# Reading a nanobody interface, one change at a time

Our target was a TRAM domain-containing protein from the bacterium *Methylogaea oryzae*, possibly one domain of a longer chain. TRAM domains are small folds often associated with RNA binding.

Target sequence: MAQLTERPEMGTRIRVIAAGKYQGWTGYVAGPSYIPGEEAYVKVRVSKSAASGLQEIKVAWAAGLEKLEEAR

The binder was a nanobody, a single antibody domain that reaches its target mainly through three loops, CDR1, CDR2 and CDR3. We numbered its residues sequentially along the chain.

Starting binder: QVQLQESGGGLVQAGGSLRLSCAASGSTSNILIMGWYRQAPGKEREFVATIFSGGRIYYADSVKGRFTISRDNAKNTVYLQMNSLKPEDTAVYYCAVKKRGPDSVVVLIEYWGQGTQVTVSS

Predicted complex (target, then binder):
Amino acid sequence: MAQLTERPEMGTRIRVIAAGKYQGWTGYVAGPSYIPGEEAYVKVRVSKSAASGLQEIKVAWAAGLEKLEEAR
Amino acid sequence: QVQLQESGGGLVQAGGSLRLSCAASGSTSNILIMGWYRQAPGKEREFVATIFSGGRIYYADSVKGRFTISRDNAKNTVYLQMNSLKPEDTAVYYCAVKKRGPDSVVVLIEYWGQGTQVTVSS
């Protein structure tokens, strides 16, 4: 796994590391386009397990996400 | 839960003005961002203007100098004064409130209004 040092690109696979409801959930960066003032956040689609549906949340990427190894 | 009530949209001639209002109610603590976004047919929703809890304001380049965002903190209401309107401003305008999650300051929870149509005729 790799620590994020820059805003992740769309499609980057990630795990939520922020404490709370979504901790440990995995998914991918889903956008959005650059929005002034919101550079610290990215939209992700994540799920608790492969069997559960994806939820869309915004997360501070530097503190809240880690990059997963390439997986398809 | 945050409920948003939008008003002020309508049909206006180019060069005219409209003022949009959005009142937030319910669980309004920990609001970080209030603002306006718009979506024209066949296009992605785009950022228009936002105001942060600390007072910082941002505008899209396409509206700078024509639109002014303001907030009434006592009423949890955000306004968008739209002057010198152009046909290109025609869109559904959405109010949004974005607040920190109850469990973690790094998660941002978004609430969206139903949208109000703004149509600018030439």
């Amino acid at each position: 796994m790799a620590q994020l040092t820059e805003r992740p690109e769309m499609g980057t696979r990630i795990r939520v590391i922020a404490a709370g409801k979504y901790q440990g959930w995995t998914g991918y960066v889903a956008g959005p386009s650059y929005i002034p003032g919101e550079e610290a956040y990215v939209k992700v689609r994540v799920s608790k397990s492969a069997a559960s549906g994806l939820q869309e949340i915004k997360v501070a990427w530097a503190a809240g996400l880690e990059k997963l190894e390439e997986a398809r | 839960q945050v409920q948003l009530q939008e008003s002020g949209g309508g049909l206006v001639q180019a060069g005219g003005s409209l003022r949009l209002s959005c009142a937030a109610s319910g669980s309004t603590s920990n609001i970080l961002i209030m603002g306006w976004y718009r979506q024209a047919p066949g296009k992605e929703r785009e950022f228009v203007a936002t105001i942060f809890s600390g007072g910082r304001i941002y505008y899209a380049d396409s509206v700078k100098g024509r639109f002014t965002i303001s907030r009434d903190n006592a009423k949890n209401t955000v306004y968008l004064q739209m002057n010198s309107l152009k046909p290109e401003d025609t869109a559904v305008y959405y109010c949004a409130v974005k607040k920190r999650g109850p469990d973690s300051v790094v998660v941002l929870i978004e609430y969206w209004g139903q949208g109000t149509q703004v149509t600018v005729s030439s």

Every structure and every outcome in this talk was computed; nothing was measured.

The site on the target had two sides. On one, a loop ran from Tyr34 to Glu38, offering greasy Ile35 and Pro36, bare Gly37 and acidic Glu38. On the other, the strand from Ile57 to Ala60 lay near Tyr41 and the loop from Ala18 to Tyr22, with Ala63 and Gly64 on a helix close by. Lys58 put a positive charge in the middle.

In the starting model, the binder's CDR3 ran along that strand, and its Val106 and Leu108 formed backbone hydrogen bonds with the target's Ala60 and Lys58. The binder's Ile33, Phe47, Phe52 and Tyr58 covered the loop around Pro36. Each design below was compared with the best so far, which I'll call the baseline. Try guessing each outcome before you hear it.

## 1. E110R

The first change was in CDR3. The binder's Glu110 formed a salt bridge with the target's Lys58, though it also sat near the target's Glu38, a like charge. E110R replaced that acid with a base.

E110R in the binder was predicted to weaken binding to the target, so the baseline stayed as it was. Arg110 had no reliably modelled position. The likely reason is charge: arginine cannot pair with Lys58 and would tend to repel it.

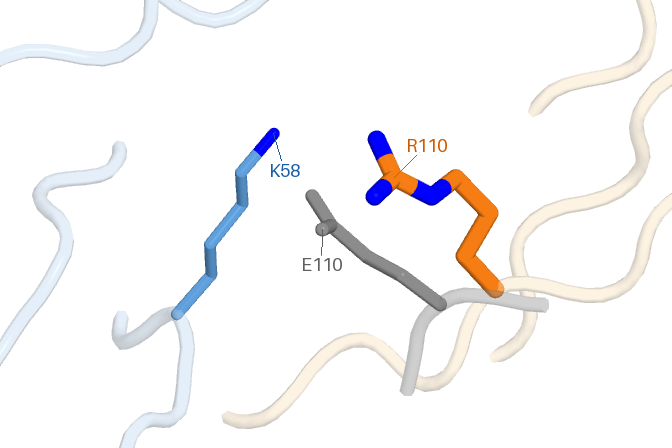
Close-up of E110R near the target's Lys58, with the old side chain in gray, the new one in orange and the target in blue. Here and below, any dashes link polar atoms that lie close in one sampled model; the text counts only contacts that most of the models share.

## 2. I33L

Next came CDR1, where the binder's Ile33 rested against the target's Glu38. I33L kept the side chain greasy and the same size, but moved its branch point.

The predicted effect of I33L on binding was negative, and the baseline was kept. Leu33 could not be placed with confidence, so there were no new contacts to read. Since size and greasiness hardly changed, side-chain shape is the plausible culprit.

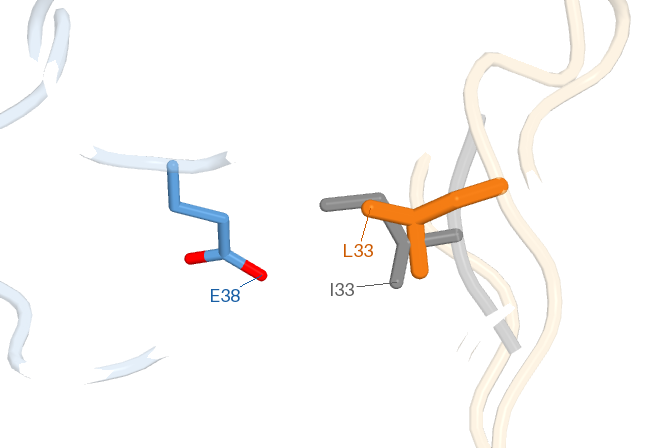
Close-up of I33L beside the target's Glu38.

## 3. V105P

Back in CDR3, the binder's Val105 made only light contact with the target's Tyr41. V105P put a proline there.

The V105P variant was predicted to bind the target more tightly than the baseline, and it became the new baseline. Pro105 made no lasting contact with the target, so the contacts don't explain the gain. Proline restricts the backbone, and a stiffer loop may have helped.

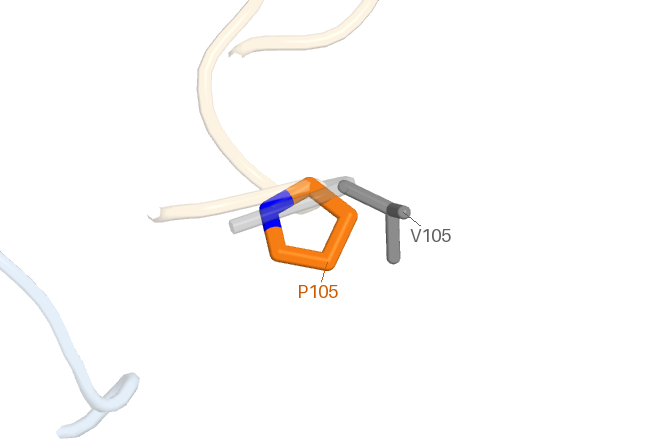
Close-up of V105P, with no target residue near enough to be drawn.

## 4. L108I

The binder's Leu108, also in CDR3, packed against the target's Tyr41 and Lys58 while its backbone hydrogen-bonded with that of Lys58. L108I swapped one greasy side chain for another of equal size.

Compared with the baseline, L108I was predicted to reduce affinity for the target, and it was not carried forward. The model gave Ile108 no dependable position. As with Ile33, the shape of the side chain probably mattered more than its greasiness.

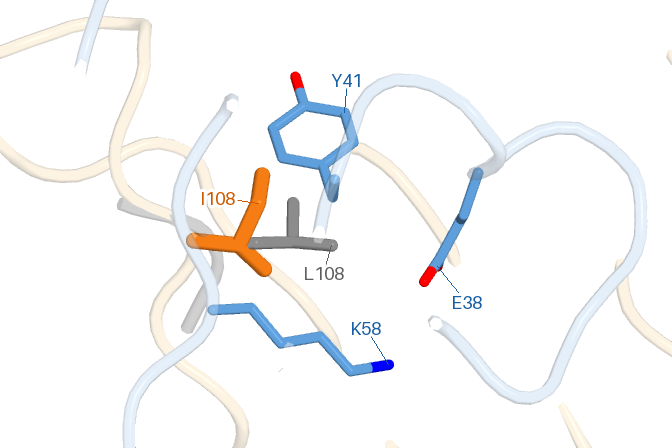
Close-up of L108I near the target's Glu38, Tyr41 and Lys58.

## 5. K98Y/V106W

This design carried two changes in CDR3. The binder's Lys98 formed a salt bridge with the target's Glu38 but sat close to Lys58, another positive charge. Its Val106 packed on the target's Ala18, Val59, Ala60 and Gly64 and shared a backbone hydrogen bond with Ala60.

Carrying K98Y/V106W, the modelled complex appeared about as stable as the baseline, which therefore stayed. Tyr98 gave up the salt bridge and lay against Ile35. Trp106 kept the backbone bond and packed on Ala18, Ala60 and Ala63. Elsewhere, the binder's Phe47 lost Ile35 while its Ile33 gained it. Gains and losses may simply have balanced.

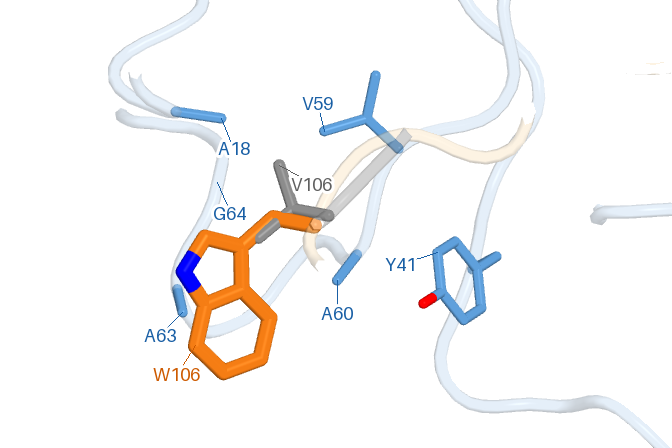
Close-up of V106W near the target's Ala18, Tyr41, Val59, Ala60, Ala63 and Gly64.

## 6. L32F/F52R

Here one change fell in CDR1 and one in CDR2. The binder's Leu32 packed on the target's Tyr41, and its Phe52 packed on Gly37.

L32F/F52R in the binder was predicted to weaken binding to the target, and the baseline held. Phe32 only grazed Tyr41. Arg52 still covered Gly37, and its side chain gained a hydrogen bond to that residue's backbone. The contacts pointed both ways, and the pair can't tell us which change was costly.

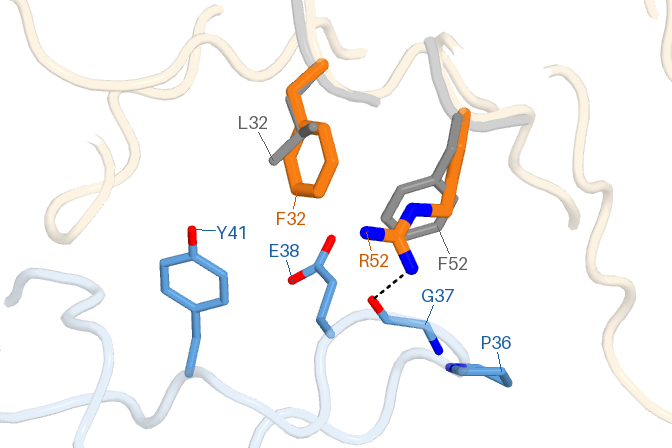
Close-up of L32F and F52R near the target's Pro36, Gly37, Glu38 and Tyr41.

## 7. F52N/V107D

The binder's Phe52 was changed again, now to asparagine. Alongside it, Val107 in CDR3, which lightly brushed the target's Tyr22, Ile57, Lys58 and Val59, became aspartate.

The predicted effect of F52N/V107D on binding was strongly negative, and the baseline was unchanged. Neither new side chain had a trustworthy position. An acid at 107 would face a largely greasy patch, which is a plausible problem, but the loss of Phe52's aromatic ring could also have contributed.

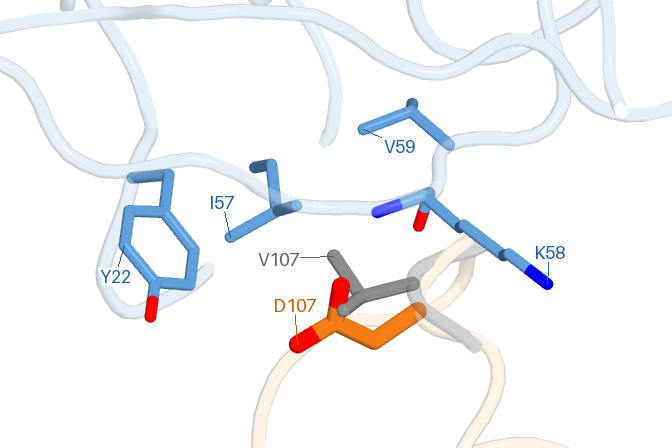
Close-up of V107D near the target's Tyr22, Ile57, Lys58 and Val59.

## 8. L32Y/V106N

Two positions returned with different residues. The binder's Leu32 packed on the target's Tyr41. Val106 packed on Ala18, Val59, Ala60 and Gly64 and kept its backbone bond with Ala60.

The L32Y/V106N variant was predicted to bind the target more tightly than the baseline, and it took over as baseline. Tyr32 touched Tyr41 only lightly. Asn106 held the backbone bond and packed on Ala60, Ala63 and Gly64. Nearby, the binder's Ser104 now met Ala19, and the backbone of Pro105 hydrogen-bonded to Tyr41. Those added loop contacts may account for the gain, but neither change can claim it alone.

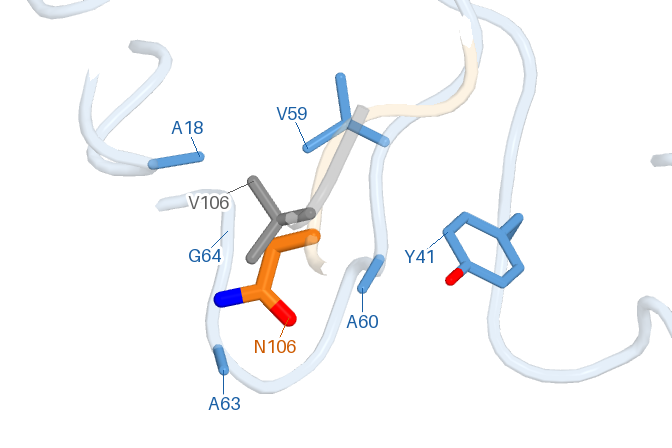
Close-up of V106N near the target's Ala18, Tyr41, Val59, Ala60, Ala63 and Gly64.

## 9. K98R

The binder's Lys98 still paired with the target's Glu38 and still sat near the like charge of Lys58. K98R kept the positive charge on a bulkier side chain.

Compared with the baseline, K98R was predicted to reduce affinity for the target, so it was dropped. Arg98 made the same contacts as the lysine, including the awkward approach to Lys58. The contacts therefore don't explain the loss, though arginine's extra bulk may have fitted less well.

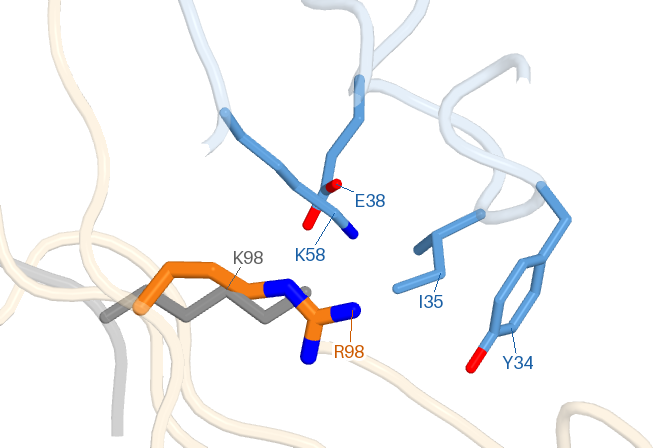
Close-up of K98R near the target's Tyr34, Ile35, Glu38 and Lys58.

## 10. Y32R/P105S

This design altered two residues the baseline had acquired earlier. The binder's Tyr32 lightly touched the target's Tyr41, and the backbone of Pro105 hydrogen-bonded to that same tyrosine.

Carrying Y32R/P105S, the modelled complex appeared far less stable than the baseline, which stayed in place. Yet Arg32 still grazed Tyr41, and Ser105 kept the backbone bond. The only listed loss was the binder's Asn106 packing on Gly64. Serine lacks proline's restraint on the backbone, so a looser loop is one possible reason, but Arg32 may share the blame.

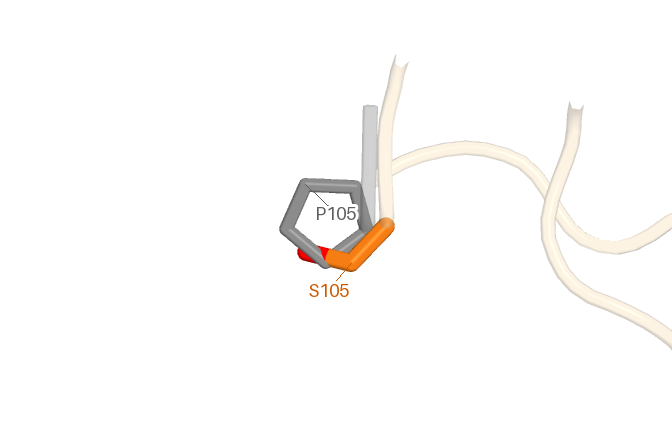
Close-up of P105S, with no target residue near enough to be drawn.

## 11. Y58T

In CDR2, the binder's Tyr58 lay across the target's Pro36 and Gly37. Y58T replaced its aromatic ring with a much smaller side chain.

Y58T in the binder was predicted to weaken binding to the target, and the baseline was retained. Thr58 only skimmed Pro36 and no longer packed on Gly37. The loss of the broad aromatic surface is the likely reason.

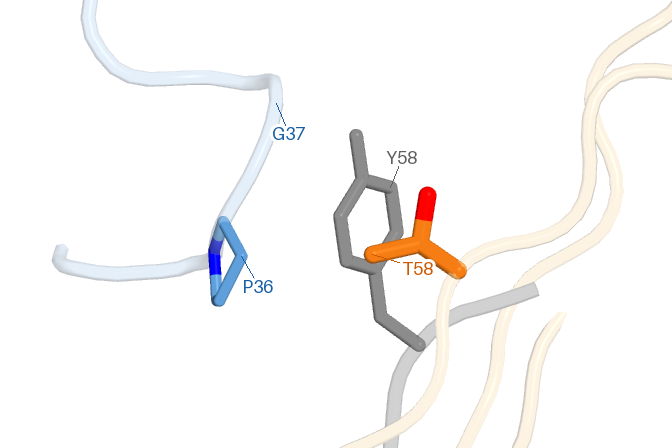
Close-up of Y58T near the target's Pro36 and Gly37.

## 12. K98H

Position 98 came up once more. The binder's Lys98 paired with the target's Glu38 while crowding Lys58, and K98H put a histidine there.

The predicted effect of K98H on binding was positive, and this design became the baseline. His98 gave up the salt bridge, packed on Ile35 and hydrogen-bonded to Lys58. The binder's Tyr32 also gained a hydrogen bond to Glu38. Histidine is mostly uncharged at neutral pH, so relief from the repulsion at Lys58 may have outweighed the lost salt bridge.

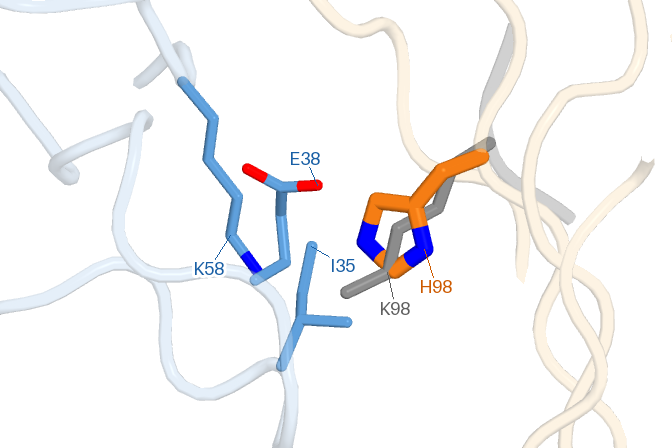
Close-up of K98H near the target's Ile35, Glu38 and Lys58.

## 13. F52K

The binder's Phe52, in CDR2, now packed on the target's Gly37 and Glu38. F52K exchanged the aromatic ring for a long, positively charged chain.

The F52K variant was predicted to bind the target more tightly than the baseline, and it was carried forward. Lys52 formed a salt bridge with Glu38, and its side chain hydrogen-bonded to the backbone of Pro36. The binder's Arg56 lost its own salt bridge with Glu38 in exchange. A base facing an acid is the simplest reason for the gain.

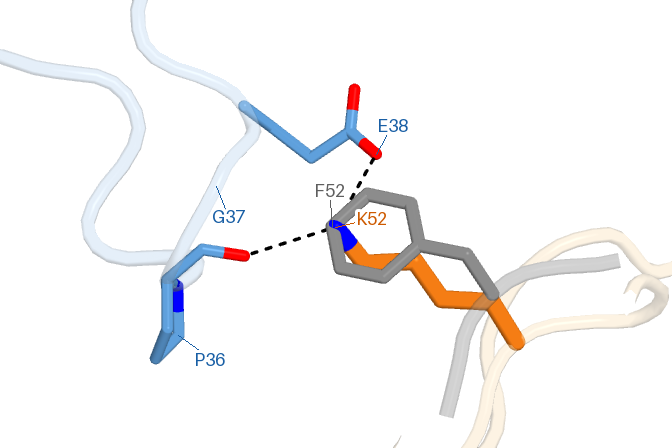
Close-up of F52K near the target's Pro36, Gly37 and Glu38.

## 14. L108I, on the newer baseline

The same change was tried in a new background. The binder's Leu108 packed on the target's Tyr41 and kept its backbone bond with Lys58.

Compared with the baseline, L108I was predicted to reduce affinity for the target, and the baseline stood. This time Ile108 was placed, and it kept both contacts. Around it, however, the binder's Ile33 lost Ile35, Lys52 lost its bond to Pro36, and His98 lost its bond to Lys58. Isoleucine's different shape may have disturbed these neighbors.

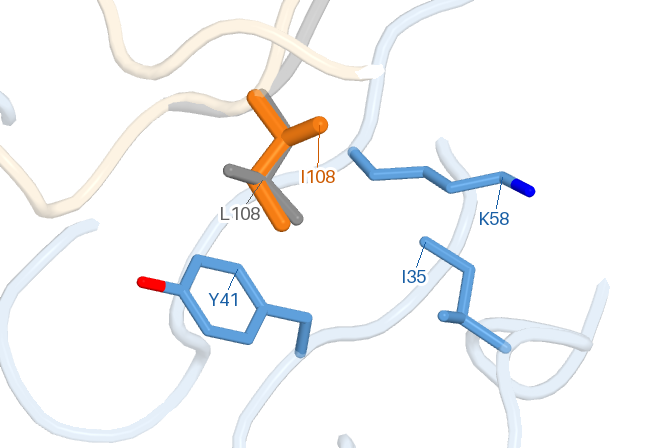
Close-up of L108I near the target's Ile35, Tyr41 and Lys58.

## 15. L108F

From the same starting contacts, L108F gave the binder a larger, aromatic side chain at this position.

Carrying L108F, the modelled complex appeared less stable than the baseline, and the change was not kept. Phe108 reached more of the target, packing on Ile35, Glu38 and Tyr41, and the backbone bond survived. But the binder's Tyr32 lost its contacts with Glu38, and Lys52 lost its bond to Pro36. The added bulk probably crowded out useful partners.

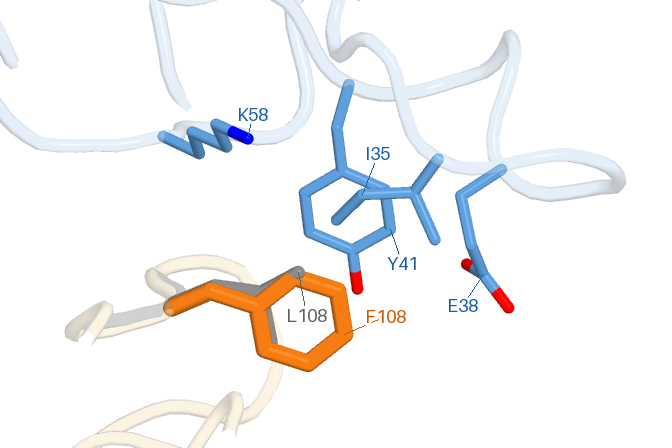
Close-up of L108F near the target's Ile35, Glu38, Tyr41 and Lys58.

## 16. Y32I/N106Y

The binder's Tyr32 now hydrogen-bonded to the target's Glu38 and packed on it. Asn106 packed on Ala60 and held the backbone bond there. Both were changed together.

Y32I/N106Y in the binder was predicted to leave binding to the target about as it was, so the baseline remained. Ile32 had no lasting contact with the target, while Tyr106 spread over Ala18, Ala60 and Ala63 and kept the backbone bond. The wider packing at 106 may have offset the loss at 32.

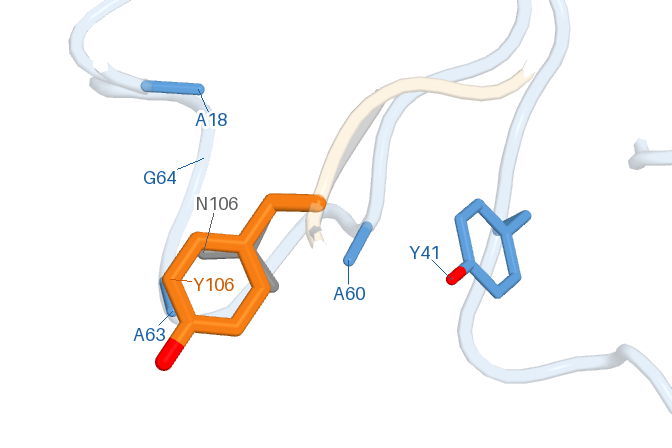
Close-up of N106Y near the target's Ala18, Tyr41, Ala60, Ala63 and Gly64.

## 17. L108V

The binder's Leu108 was still packing on the target's Tyr41, with its backbone bonded to Lys58. L108V shortened the side chain.

The predicted effect of L108V on binding was strongly negative, and the baseline did not move. Val108 kept the backbone bond and touched both Tyr41 and Lys58, so its own contacts looked sound. Elsewhere, the binder's Tyr58 lost Gly37 and Lys52 lost its bond to Pro36. Valine is smaller than leucine and may have filled the space poorly.

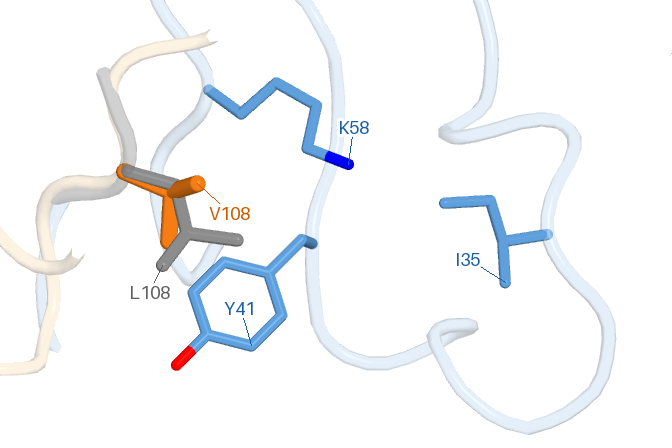
Close-up of L108V near the target's Ile35, Tyr41 and Lys58.

## 18. V107I/E110D

Two conservative changes in CDR3 came together. The binder's Val107 packed on the target's Tyr22. Glu110 formed its salt bridge with Lys58 but lay near Glu56, a like charge.

The V107I/E110D variant was predicted to bind the target more tightly than the baseline, and it replaced it. Ile107 packed on Ala18, Tyr22 and Val59. Asp110 kept the salt bridge, and the binder's Ile109 gained Ile57. Hydrogen bonds from Lys52 and His98 were lost. The broader greasy contact may explain the gain, but the two changes were never separated.

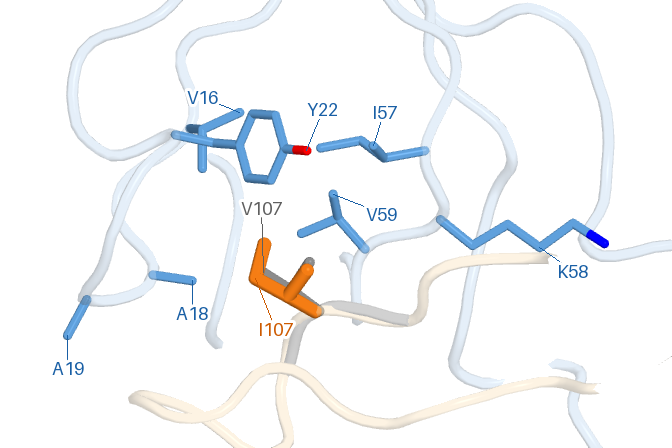
Close-up of V107I near the target's Val16, Ala18, Ala19, Tyr22, Ile57, Lys58 and Val59.

## 19. H98S/L108Q

The last design changed the binder's His98, which packed on the target's Ile35, and Leu108, which packed on Tyr41 and Lys58 and held the backbone bond.

Compared with the baseline, H98S/L108Q was predicted to reduce affinity for the target by a large margin, and the baseline was kept. Neither Ser98 nor Gln108 had a confident position. Polar glutamine in place of greasy leucine is a likely cost, though the loss of histidine's ring may have added to it.

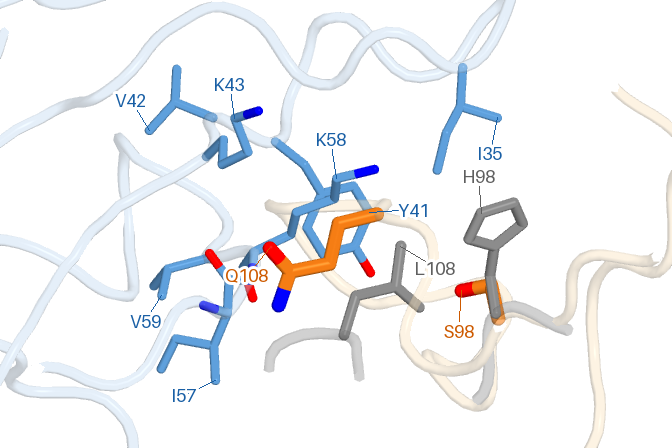
Close-up of H98S and L108Q, laid onto the earlier design's pose, near the target's Ile35, Tyr41, Val42, Lys43, Ile57, Lys58 and Val59.

## The final design

The overall best was the design from the eighteenth round. It differed from the start by L32Y, F52K, K98H, V105P, V106N, V107I and E110D, and it was predicted to bind far better than the starting nanobody.

Final binder: QVQLQESGGGLVQAGGSLRLSCAASGSTSNIYIMGWYRQAPGKEREFVATIKSGGRIYYADSVKGRFTISRDNAKNTVYLQMNSLKPEDTAVYYCAVHKRGPDSPNILIDYWGQGTQVTVSS

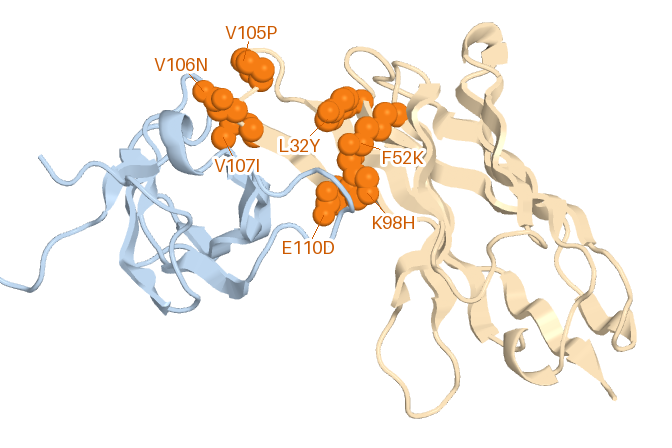
The whole final complex, with the target in pale blue, the binder in pale orange, and the side chains that differ from the start as orange spheres.

## What this target wants from a binder

The predictions favored a CDR3 that ran along the target's strand, with backbone bonds to Ala60 and Lys58. Leucine at 108 was the clearest requirement: isoleucine, valine and phenylalanine each did worse alone, even when the backbone bond survived. Position 110 favored an acid to pair with Lys58, and arginine there was costly. Whether aspartate beats glutamate is open, because it arrived with V107I. That pairing also suggests a greasy residue at 107, and the poor result with aspartate there agrees, though it too came in a pair.

Around the target's Glu38, lysine at 52 was favored, while histidine at 98 did better than lysine, and arginine did worse than lysine. So a positive charge helped at one position but not at its neighbor, which lies close to Lys58. Tyrosine at 58 and isoleucine at 33 were worth keeping, to cover the loop from Ile35 to Glu38.

Proline at 105 was favored over valine, perhaps by steadying the loop. Positions 32 and 106 are less certain, since they only ever changed alongside others, but tyrosine and asparagine did well there together. The things to avoid were a base beside Lys58, a shrunken side chain at 58, and any reshaping of Leu108.